# Side-chain replacements in a minibinder against methionine–tRNA ligase

The starting design is a helical, 66-residue minibinder modelled against methionine–tRNA ligase from Planctomycetota, with its second and third helices lying across strands and loops of the target.

Target sequence, possibly a single domain of the enzyme: MAENQENEAGDAAEAETPITFDDFTKVELRTAKVLEVEPHPKADRLWLLKIDGGDEQRQIVAGVRSHYTADELLGKTIVVVWNLQPATIRGVESKGMLLAVQDGEVVRLLGPDGKVSPGCRVG

Starting binder sequence: GREYTLAQLREMMEEARRAGDYQRAVEVYDQFLEEYGDDTENPEANRTFRMINPFLPLIALRQAAQ

A model of the two together, with the target as the first chain:
Amino acid sequence: MAENQENEAGDAAEAETPITFDDFTKVELRTAKVLEVEPHPKADRLWLLKIDGGDEQRQIVAGVRSHYTADELLGKTIVVVWNLQPATIRGVESKGMLLAVQDGEVVRLLGPDGKVSPGCRVG
Amino acid sequence: GREYTLAQLREMMEEARRAGDYQRAVEVYDQFLEEYGDDTENPEANRTFRMINPFLPLIALRQAAQ
């Protein structure tokens, strides 16, 4: 009798399999300071952030517009995935992505718990 | 009308996450913004945005681990 034994063990194991240290070190996280905040021209839910990553300034697109005003973001030090593949989002290029915590309807940005320079490696 | 429902967009993002397919995840995110981006007073659209928004970094990390 052919048994339709599921082969879902592979998927479940992969979803719960620990990553290696090598996997973690592939991700470059760094601190960055928000220098400018502008509304995305084609997306009401998005901010455009000019950020200072220490040795380089960049623009990222951030989906936190319903959770933070421009004034709340200006000057804030955030944590950014610095080596993320660039993406074009509603016609605007984003060169990185900030990290945030979602707790139900509450969204809060990750950042250092004290004052640090932009461009510090996080890890 | 809209090409996709909010439930379909959530499922499409979950599929992209399982596949580790960052480009596809960006396409789904962009599609949501095109169809529901202006619908900021719709609780279902807002919930869907919160559900798909955090997954972009996770998908990128999963791709790197493969």
């Amino acid at each position: 009798m052919a048994e339709n034994q599921e082969n879902e063990a592979g998927d479940a194991a992969e979803a719960e399999t620990p990553i290696t240290f090598d996997d973690f070190t592939k991700v470059e996280l760094r601190t960055a300071k928000v220098l400018e905040v502008e509304p995305h021209p084609k997306a009401d839910r998005l901010w455009l952030l000019k950020i200072d990553g220490g040795d380089e300034q960049r623009q990222i697109v951030a989906g936190v517009r319903s959770h933070y005003t421009a004034d709340e973001l200006l000057g804030k030090t955030i944590v950014v995935v610095w080596n993320l593949q660039p993406a074009t989002i509603r016609g605007v290029e984003s060169k990185g992505m900030l990290l945030a915590v979602q707790d139900g309807e509450v969204v809060r940005l990750l950042g250092p718990d004290g004052k640090v320079s932009p461009g510090c490696r996080v890890g | 009308g809209r090409e996709y429902t909010l439930a379909q967009l959530r499922e499409m993002m979950e599929e992209a996450r399982r596949a580790g397919d960052y480009q596809r995840a960006v396409e789904v995110y962009d599609q949501f913004l095109e169809e529901y981006g202006d619908d900021t007073e719709n609780p279902e659209a807002n919930r869907t945005f919160r559900m798909i928004n955090p997954f972009l970094p996770l998908i990128a990390l999963r791709q790197a681990a493969q």

Along binder helix 2, Tyr22, Val26, Tyr29 and Asp30 follow the target segment from Leu84 to Arg90. Target Arg45 lies against binder Phe32, Leu33, Thr40 and Phe49, and hydrogen-bonds to binder Asn46 and the backbone where helix 2 turns into a loop. Helix 3 continues across target Met97 and Leu99 toward Val27, Lys26 and Asp23.

All structures and effects on binding described here are computed, not measured. Each mutant is made from, and compared with, the best design so far.

## 1. Pro54→His

Binder Pro54, within helix 3, only grazes target Gln102. With histidine here, predicted affinity increases, and the mutant becomes the best design so far.

His54 makes equally little contact, but elsewhere binder Tyr22 reaches target Met97, binder Ala65 meets target Ile19, and binder Arg62 hydrogen-bonds to the backbone of target Glu14. Proline disrupts helical hydrogen bonding, so its removal may let the helix settle better against the target.

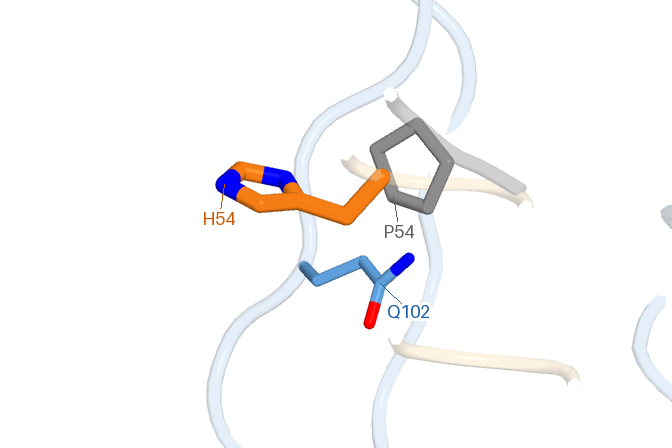
Pro54→His beside target Gln102, with the old side chain in gray, the new one in orange and the target in blue. The close-ups each come from a single predicted structure, whose polar contacts are dashed; the description keeps to bonds found in a majority of the models.

## 2. Tyr22→Phe + Leu33→Ala

In binder helix 2, Tyr22 rests on target Leu84 and Met97, and Leu33 on target Arg45, Leu46 and Arg90. The double mutant underperforms by a wide margin in silico and is dropped.

Phe22 retains only target Leu84 and Ala33 only Arg90, which gains a salt bridge to binder Glu34. Shortening the leucine plausibly leaves a cavity, although the missing tyrosine hydroxyl could also contribute.

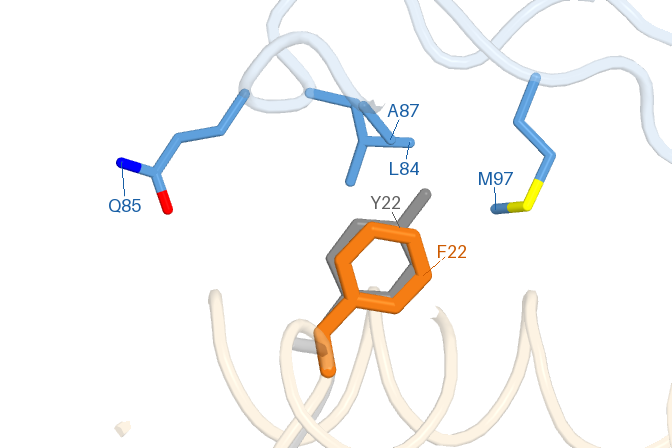
Tyr22→Phe with target Leu84, Gln85, Ala87 and Met97.

## 3. Ala64→Ser

Near the end of binder helix 3, Ala64 lightly brushes target Asp23, Lys26 and Val27. Serine is expected to reduce affinity, so alanine stays.

Ser64 makes a backbone hydrogen bond to target Lys26, but the binder's links to target Glu14 and Ile19 disappear. Serine favors helices less than alanine does and may loosen this end.

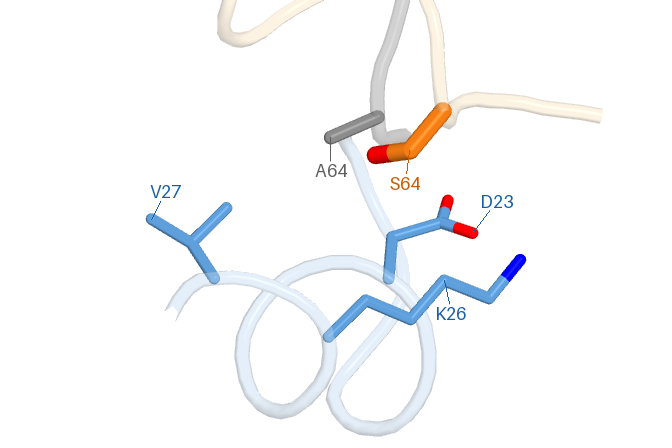
Ala64→Ser near target Asp23, Lys26 and Val27.

## 4. Phe49→Gln

Phe49 of binder helix 3 lies against target Arg45, Leu46 and Gly63. The predicted effect of glutamine is negative, and it is not kept.

Of these partners, Gln49 holds only Arg45, and the binder again loses its links to target Glu14 and Ile19. A flexible amide is probably a poor substitute for a broad, nonpolar ring beside the arginine.

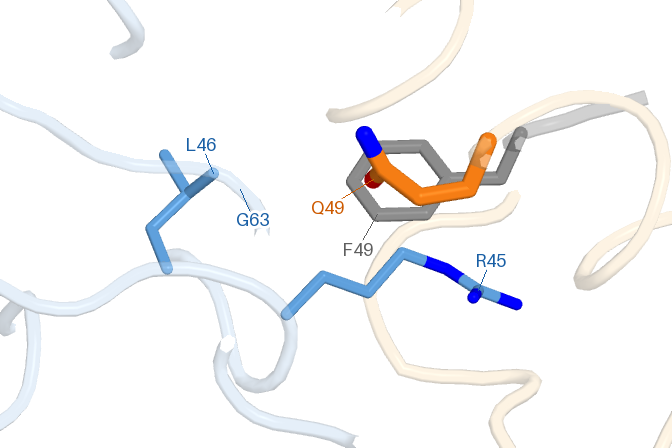
Phe49→Gln with target Arg45, Leu46 and Gly63.

## 5. Phe32→Ala

Binder Phe32, in helix 2, flanks target Arg45. Predicted affinity is essentially unchanged with alanine, and the best design so far stands.

Ala32 has no stable target contact. Binder Thr40 also leaves target Arg45, and binder Phe49 leaves target Leu46 and Gly63. These contacts appear dispensable here, suggesting that their loss alone does not account for the Phe49→Gln result.

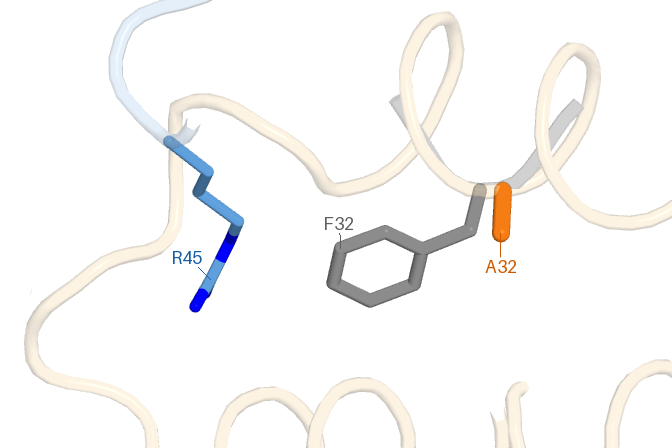
Phe32→Ala beside target Arg45.

## 6. Phe32→Met

The same binder ring next to target Arg45 now gives way to methionine. This mutant is less likely to bind, by the model, and is set aside.

Like alanine, Met32 finds no lasting partner, and binder Thr40 loses target Arg45. The contacts do not explain why methionine carries a cost when alanine does not.

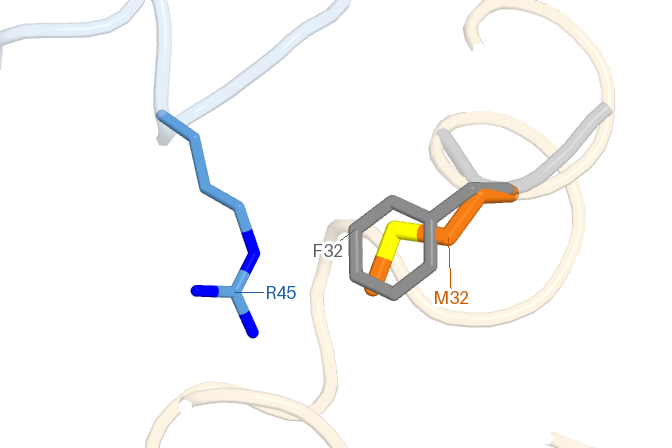
Phe32→Met beside target Arg45.

## 7. Val26→Tyr + Tyr29→Gln

Binder Val26 and Tyr29, a turn apart in helix 2, touch target Ala87 and Ile89, respectively. In silico the mutant roughly matches the best design so far, which is retained.

Tyr26 spans both target residues, while Gln29 only skims Ile89. Binder Asp30 and Glu34 gain salt bridges to target Arg90, but Asp30 loses its hydrogen bond to that residue's backbone, and binder Leu56 leaves target Met97. The new ring may take over the old one's role of covering the isoleucine.

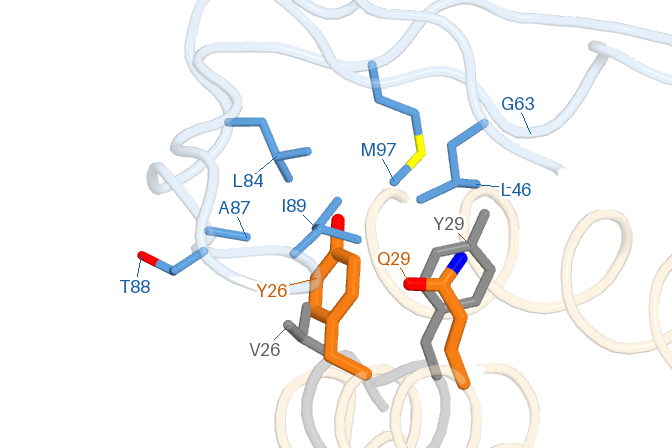
Val26→Tyr + Tyr29→Gln among target residues including Ala87, Thr88 and Ile89.

## 8. Ala64→Glu

Glutamate replaces binder Ala64, which sits at the fringe of target Asp23, Lys26 and Val27. Predicted affinity decreases, and the replacement is discarded.

Glu64 leans on target Val27 without forming a salt bridge to Lys26. A larger, charged side chain may be awkward against this nonpolar spot.

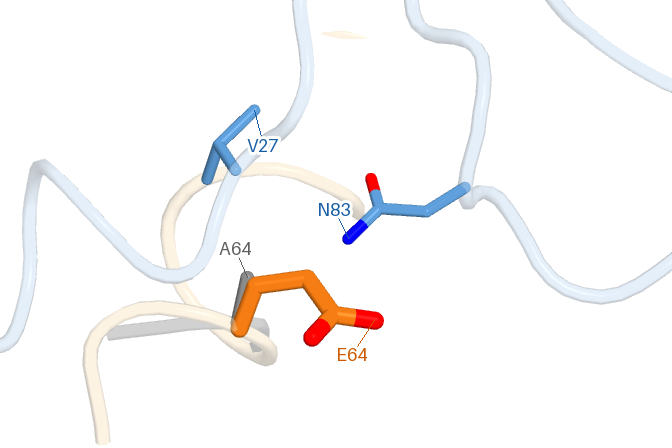
Ala64→Glu with target Val27 and Asn83.

## 9. Tyr36→Phe

At the end of binder helix 2, Tyr36 has only marginal contact with target Arg45 in the best design so far. The predicted effect of phenylalanine is neutral, and tyrosine remains.

Phe36 hydrogen-bonds to that arginine through its backbone, while binder Arg62 loses its bond to target Glu14. Neither that lost bond nor the tyrosine hydroxyl seems essential.

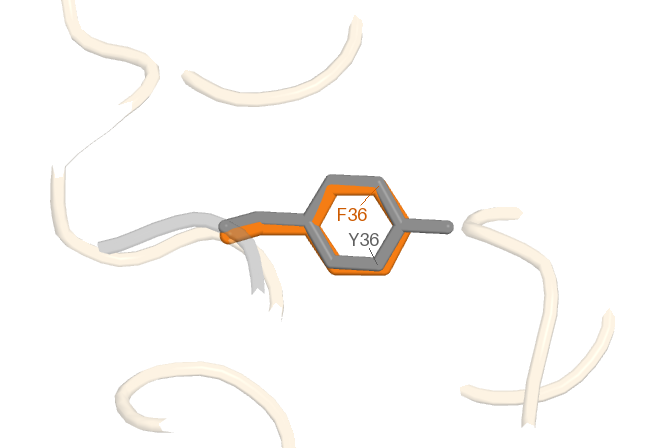
Tyr36→Phe, with no target residue near enough to be drawn.

## 10. Glu34→Asp + Gln66→Val

Binder Glu34 in helix 2 lies along target Arg90, and the binder's terminal Gln66 scarcely reaches target Lys26. Together the replacements are expected to reduce affinity, and neither is carried forward.

Asp34 keeps the arginine contact and adds a salt bridge, Val66 stays peripheral, and binder Ala65 loses target Ile19. Both new residues are poorer helix formers, which might offset the charge pairing, but their effects cannot be separated.

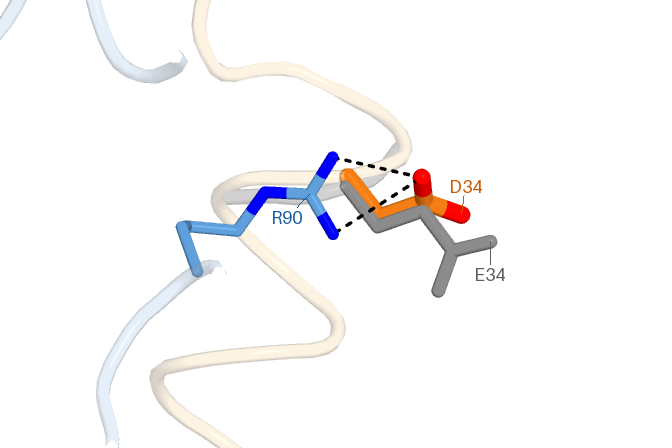
Glu34→Asp beside target Arg90.

## 11. Glu34→Asp + Ala65→His

Binder Glu34, against target Arg90, now changes together with Ala65 of helix 3, which touches target Ile19 and Asp23. The mutant underperforms in silico and is not adopted.

Asp34 again forms the salt bridge. His65 hydrogen-bonds to target Asp23 and, through its backbone, to Lys26, but loses Ile19. Binder Asn53 also gives up its bond to the backbone of target Gly63. The new polar contacts may not repay these losses, or the aspartate shared with the previous mutant may itself be unfavorable.

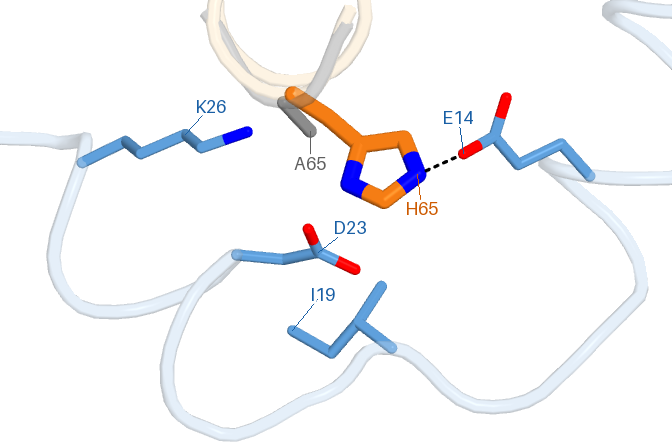
Ala65→His with target Glu14, Ile19, Asp23 and Lys26.

## 12. Leu33→Lys

Leu33 of binder helix 2 nestles among target Arg45, Leu46 and Arg90. With lysine, the design is far less likely to bind, by the model, so leucine stays.

The mutant cannot be placed reliably on the target, leaving its contacts unknown. Lysine probably removes hydrophobic packing while bringing a positive charge between the arginines. A need for that packing would also fit the earlier mutant containing Leu33→Ala.

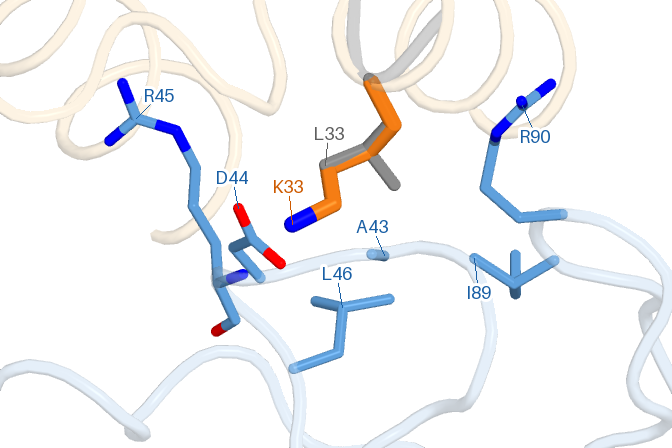
Leu33→Lys overlaid on the earlier design's pose, with target residues including Arg45, Leu46 and Arg90.

## 13. Tyr22→Ile + Gly37→Tyr

Binder Tyr22 contacts target Leu84 and Met97, while binder Gly37, in the loop after helix 2, makes a backbone hydrogen bond to target Arg45. The predicted effect is strongly negative, and both replacements are dropped.

No dependable arrangement of the complex emerges. Glycine may permit a turn that tyrosine cannot easily adopt, and isoleucine may lack the reach of an aromatic ring. Either or both could be responsible.

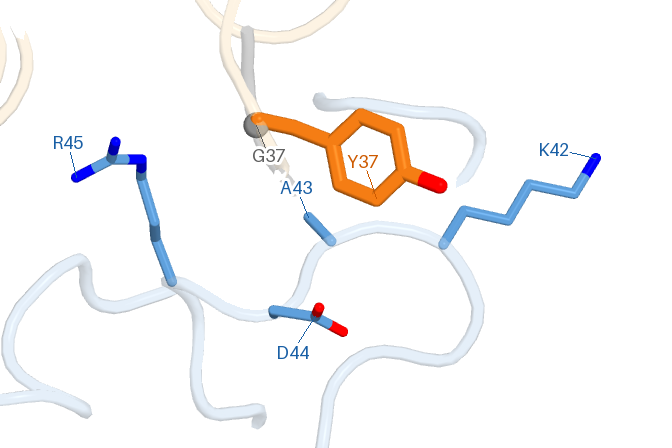
Gly37→Tyr near target Lys42, Ala43, Asp44 and Arg45.

## 14. Phe55→Leu

Binder Phe55 in helix 3 has no consistent contact with the target. The leucine mutant outperforms its parent in silico and becomes the best design so far, with His54 retained.

Leu55 also stays off the target, so the contacts offer no explanation. An effect on the binder's own packing or helix stability is possible.

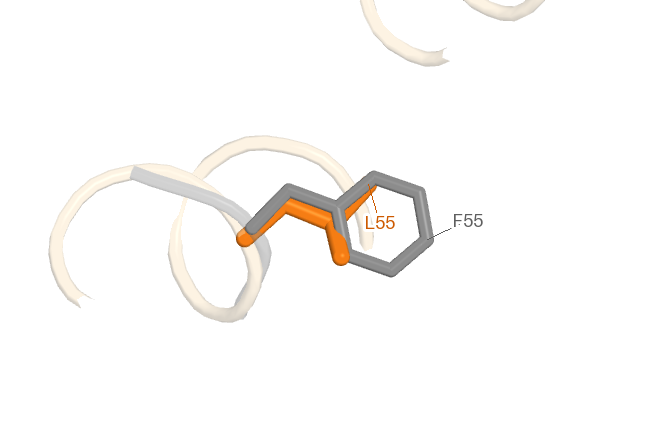
Phe55→Leu, with no target residue close enough to appear.

## 15. Tyr22→Trp + Pro57→Gly

Binder Tyr22 in helix 2 sits on target Leu84 and Met97, and binder Pro57 in helix 3 touches the same methionine. Predicted affinity increases greatly, and both replacements enter the best design so far.

Trp22 covers target Leu84, Gln85 and Ala87 and hydrogen-bonds to the Gln85 backbone, while Gly57 hardly reaches Met97. Binder Ala60 and Gln63 now meet target Leu84, and binder Leu61 trades target Val27 for Leu99. Binder Arg50 loses a salt bridge to target Glu105, and binder Asn53 its bond to target Gly63.

The larger ring may suit this target loop, and removing proline may let helix 3 reseat. Neither replacement is tested alone, so the gain belongs to the pair.

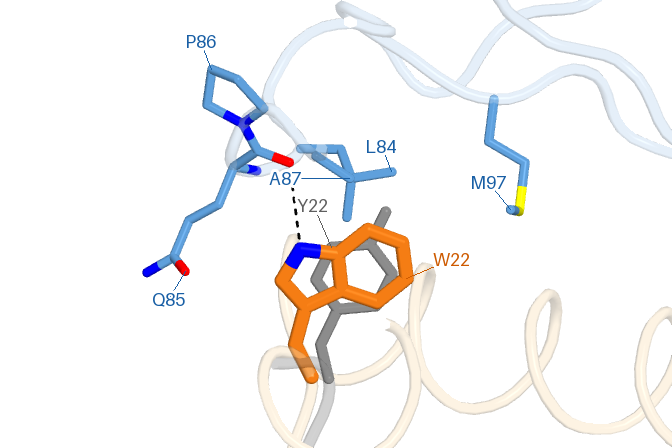
Tyr22→Trp with target Leu84, Gln85, Pro86, Ala87 and Met97.

## 16. Ala64→Tyr

Binder Ala64 now rests against target Val27 and Asn83, with a backbone hydrogen bond to the latter. Tyrosine is expected to reduce affinity sharply and is not kept.

Tyr64 touches target Lys26, Val27, Val81 and Asn83, and hydrogen-bonds to Asn83 and the Leu84 backbone. Other contacts appear, including a salt bridge from binder Arg62 to target Glu16. However, binder Leu56 loses target Met97, and binder Gln63 loses target Leu84 and Gln85. The bulky ring may push helix 3 out of a better position despite the added contacts.

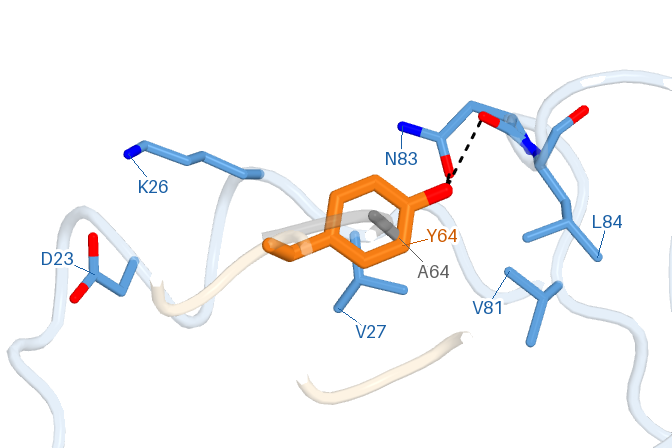
Ala64→Tyr, with the old binder overlaid on the new pose, among target residues including Lys26, Val27, Val81, Asn83 and Leu84.

## The resulting design and what the target favors

The best design overall is mutant 15, carrying Tyr22→Trp + Pro54→His + Phe55→Leu + Pro57→Gly. It far outperforms the starting design in silico, and its interface is predicted with confidence.

Final binder sequence: GREYTLAQLREMMEEARRAGDWQRAVEVYDQFLEEYGDDTENPEANRTFRMINHLLGLIALRQAAQ

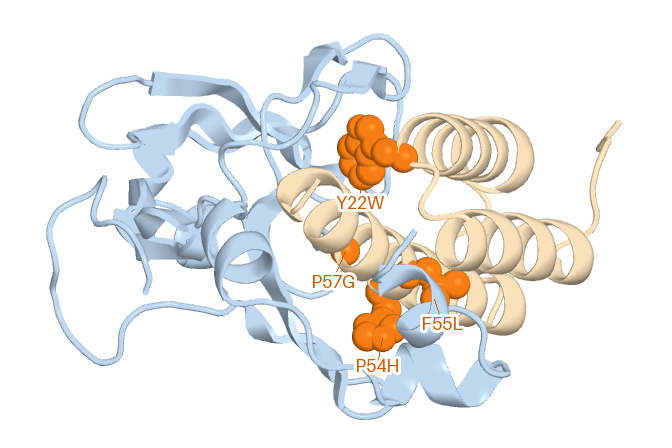
The whole final complex, with the target pale blue, the binder pale orange and side chains that differ from the start as orange spheres.

The predictions favor hydrophobic side chains around target Arg45 and Leu46, particularly leucine at binder position 33 and phenylalanine at 49. The binder loop containing Gly37 offers backbone hydrogen bonds to that arginine. Along target Leu84 to Ile89, the favored binder has tryptophan at 22, tested only with Gly57, and a ring over the isoleucine, apparently from either position 29 or 26.

In binder helix 3, the predictions favor His54 and, alongside Trp22, Gly57 over the original prolines, with leucine at the noncontacting position 55. Binder Leu56, Ala60 and Leu61 supply nonpolar contacts to target Met97, Leu84 and Leu99. Binder position 64 does best as a small, helix-friendly alanine.

By the model, the binder replacements to avoid are lysine at 33, glutamine at 49, methionine at 32, and serine, glutamate or tyrosine at 64. Added salt bridges to target Arg90 accompany no predicted improvement, and the predictions do not favor trading existing packing for extra polar contacts.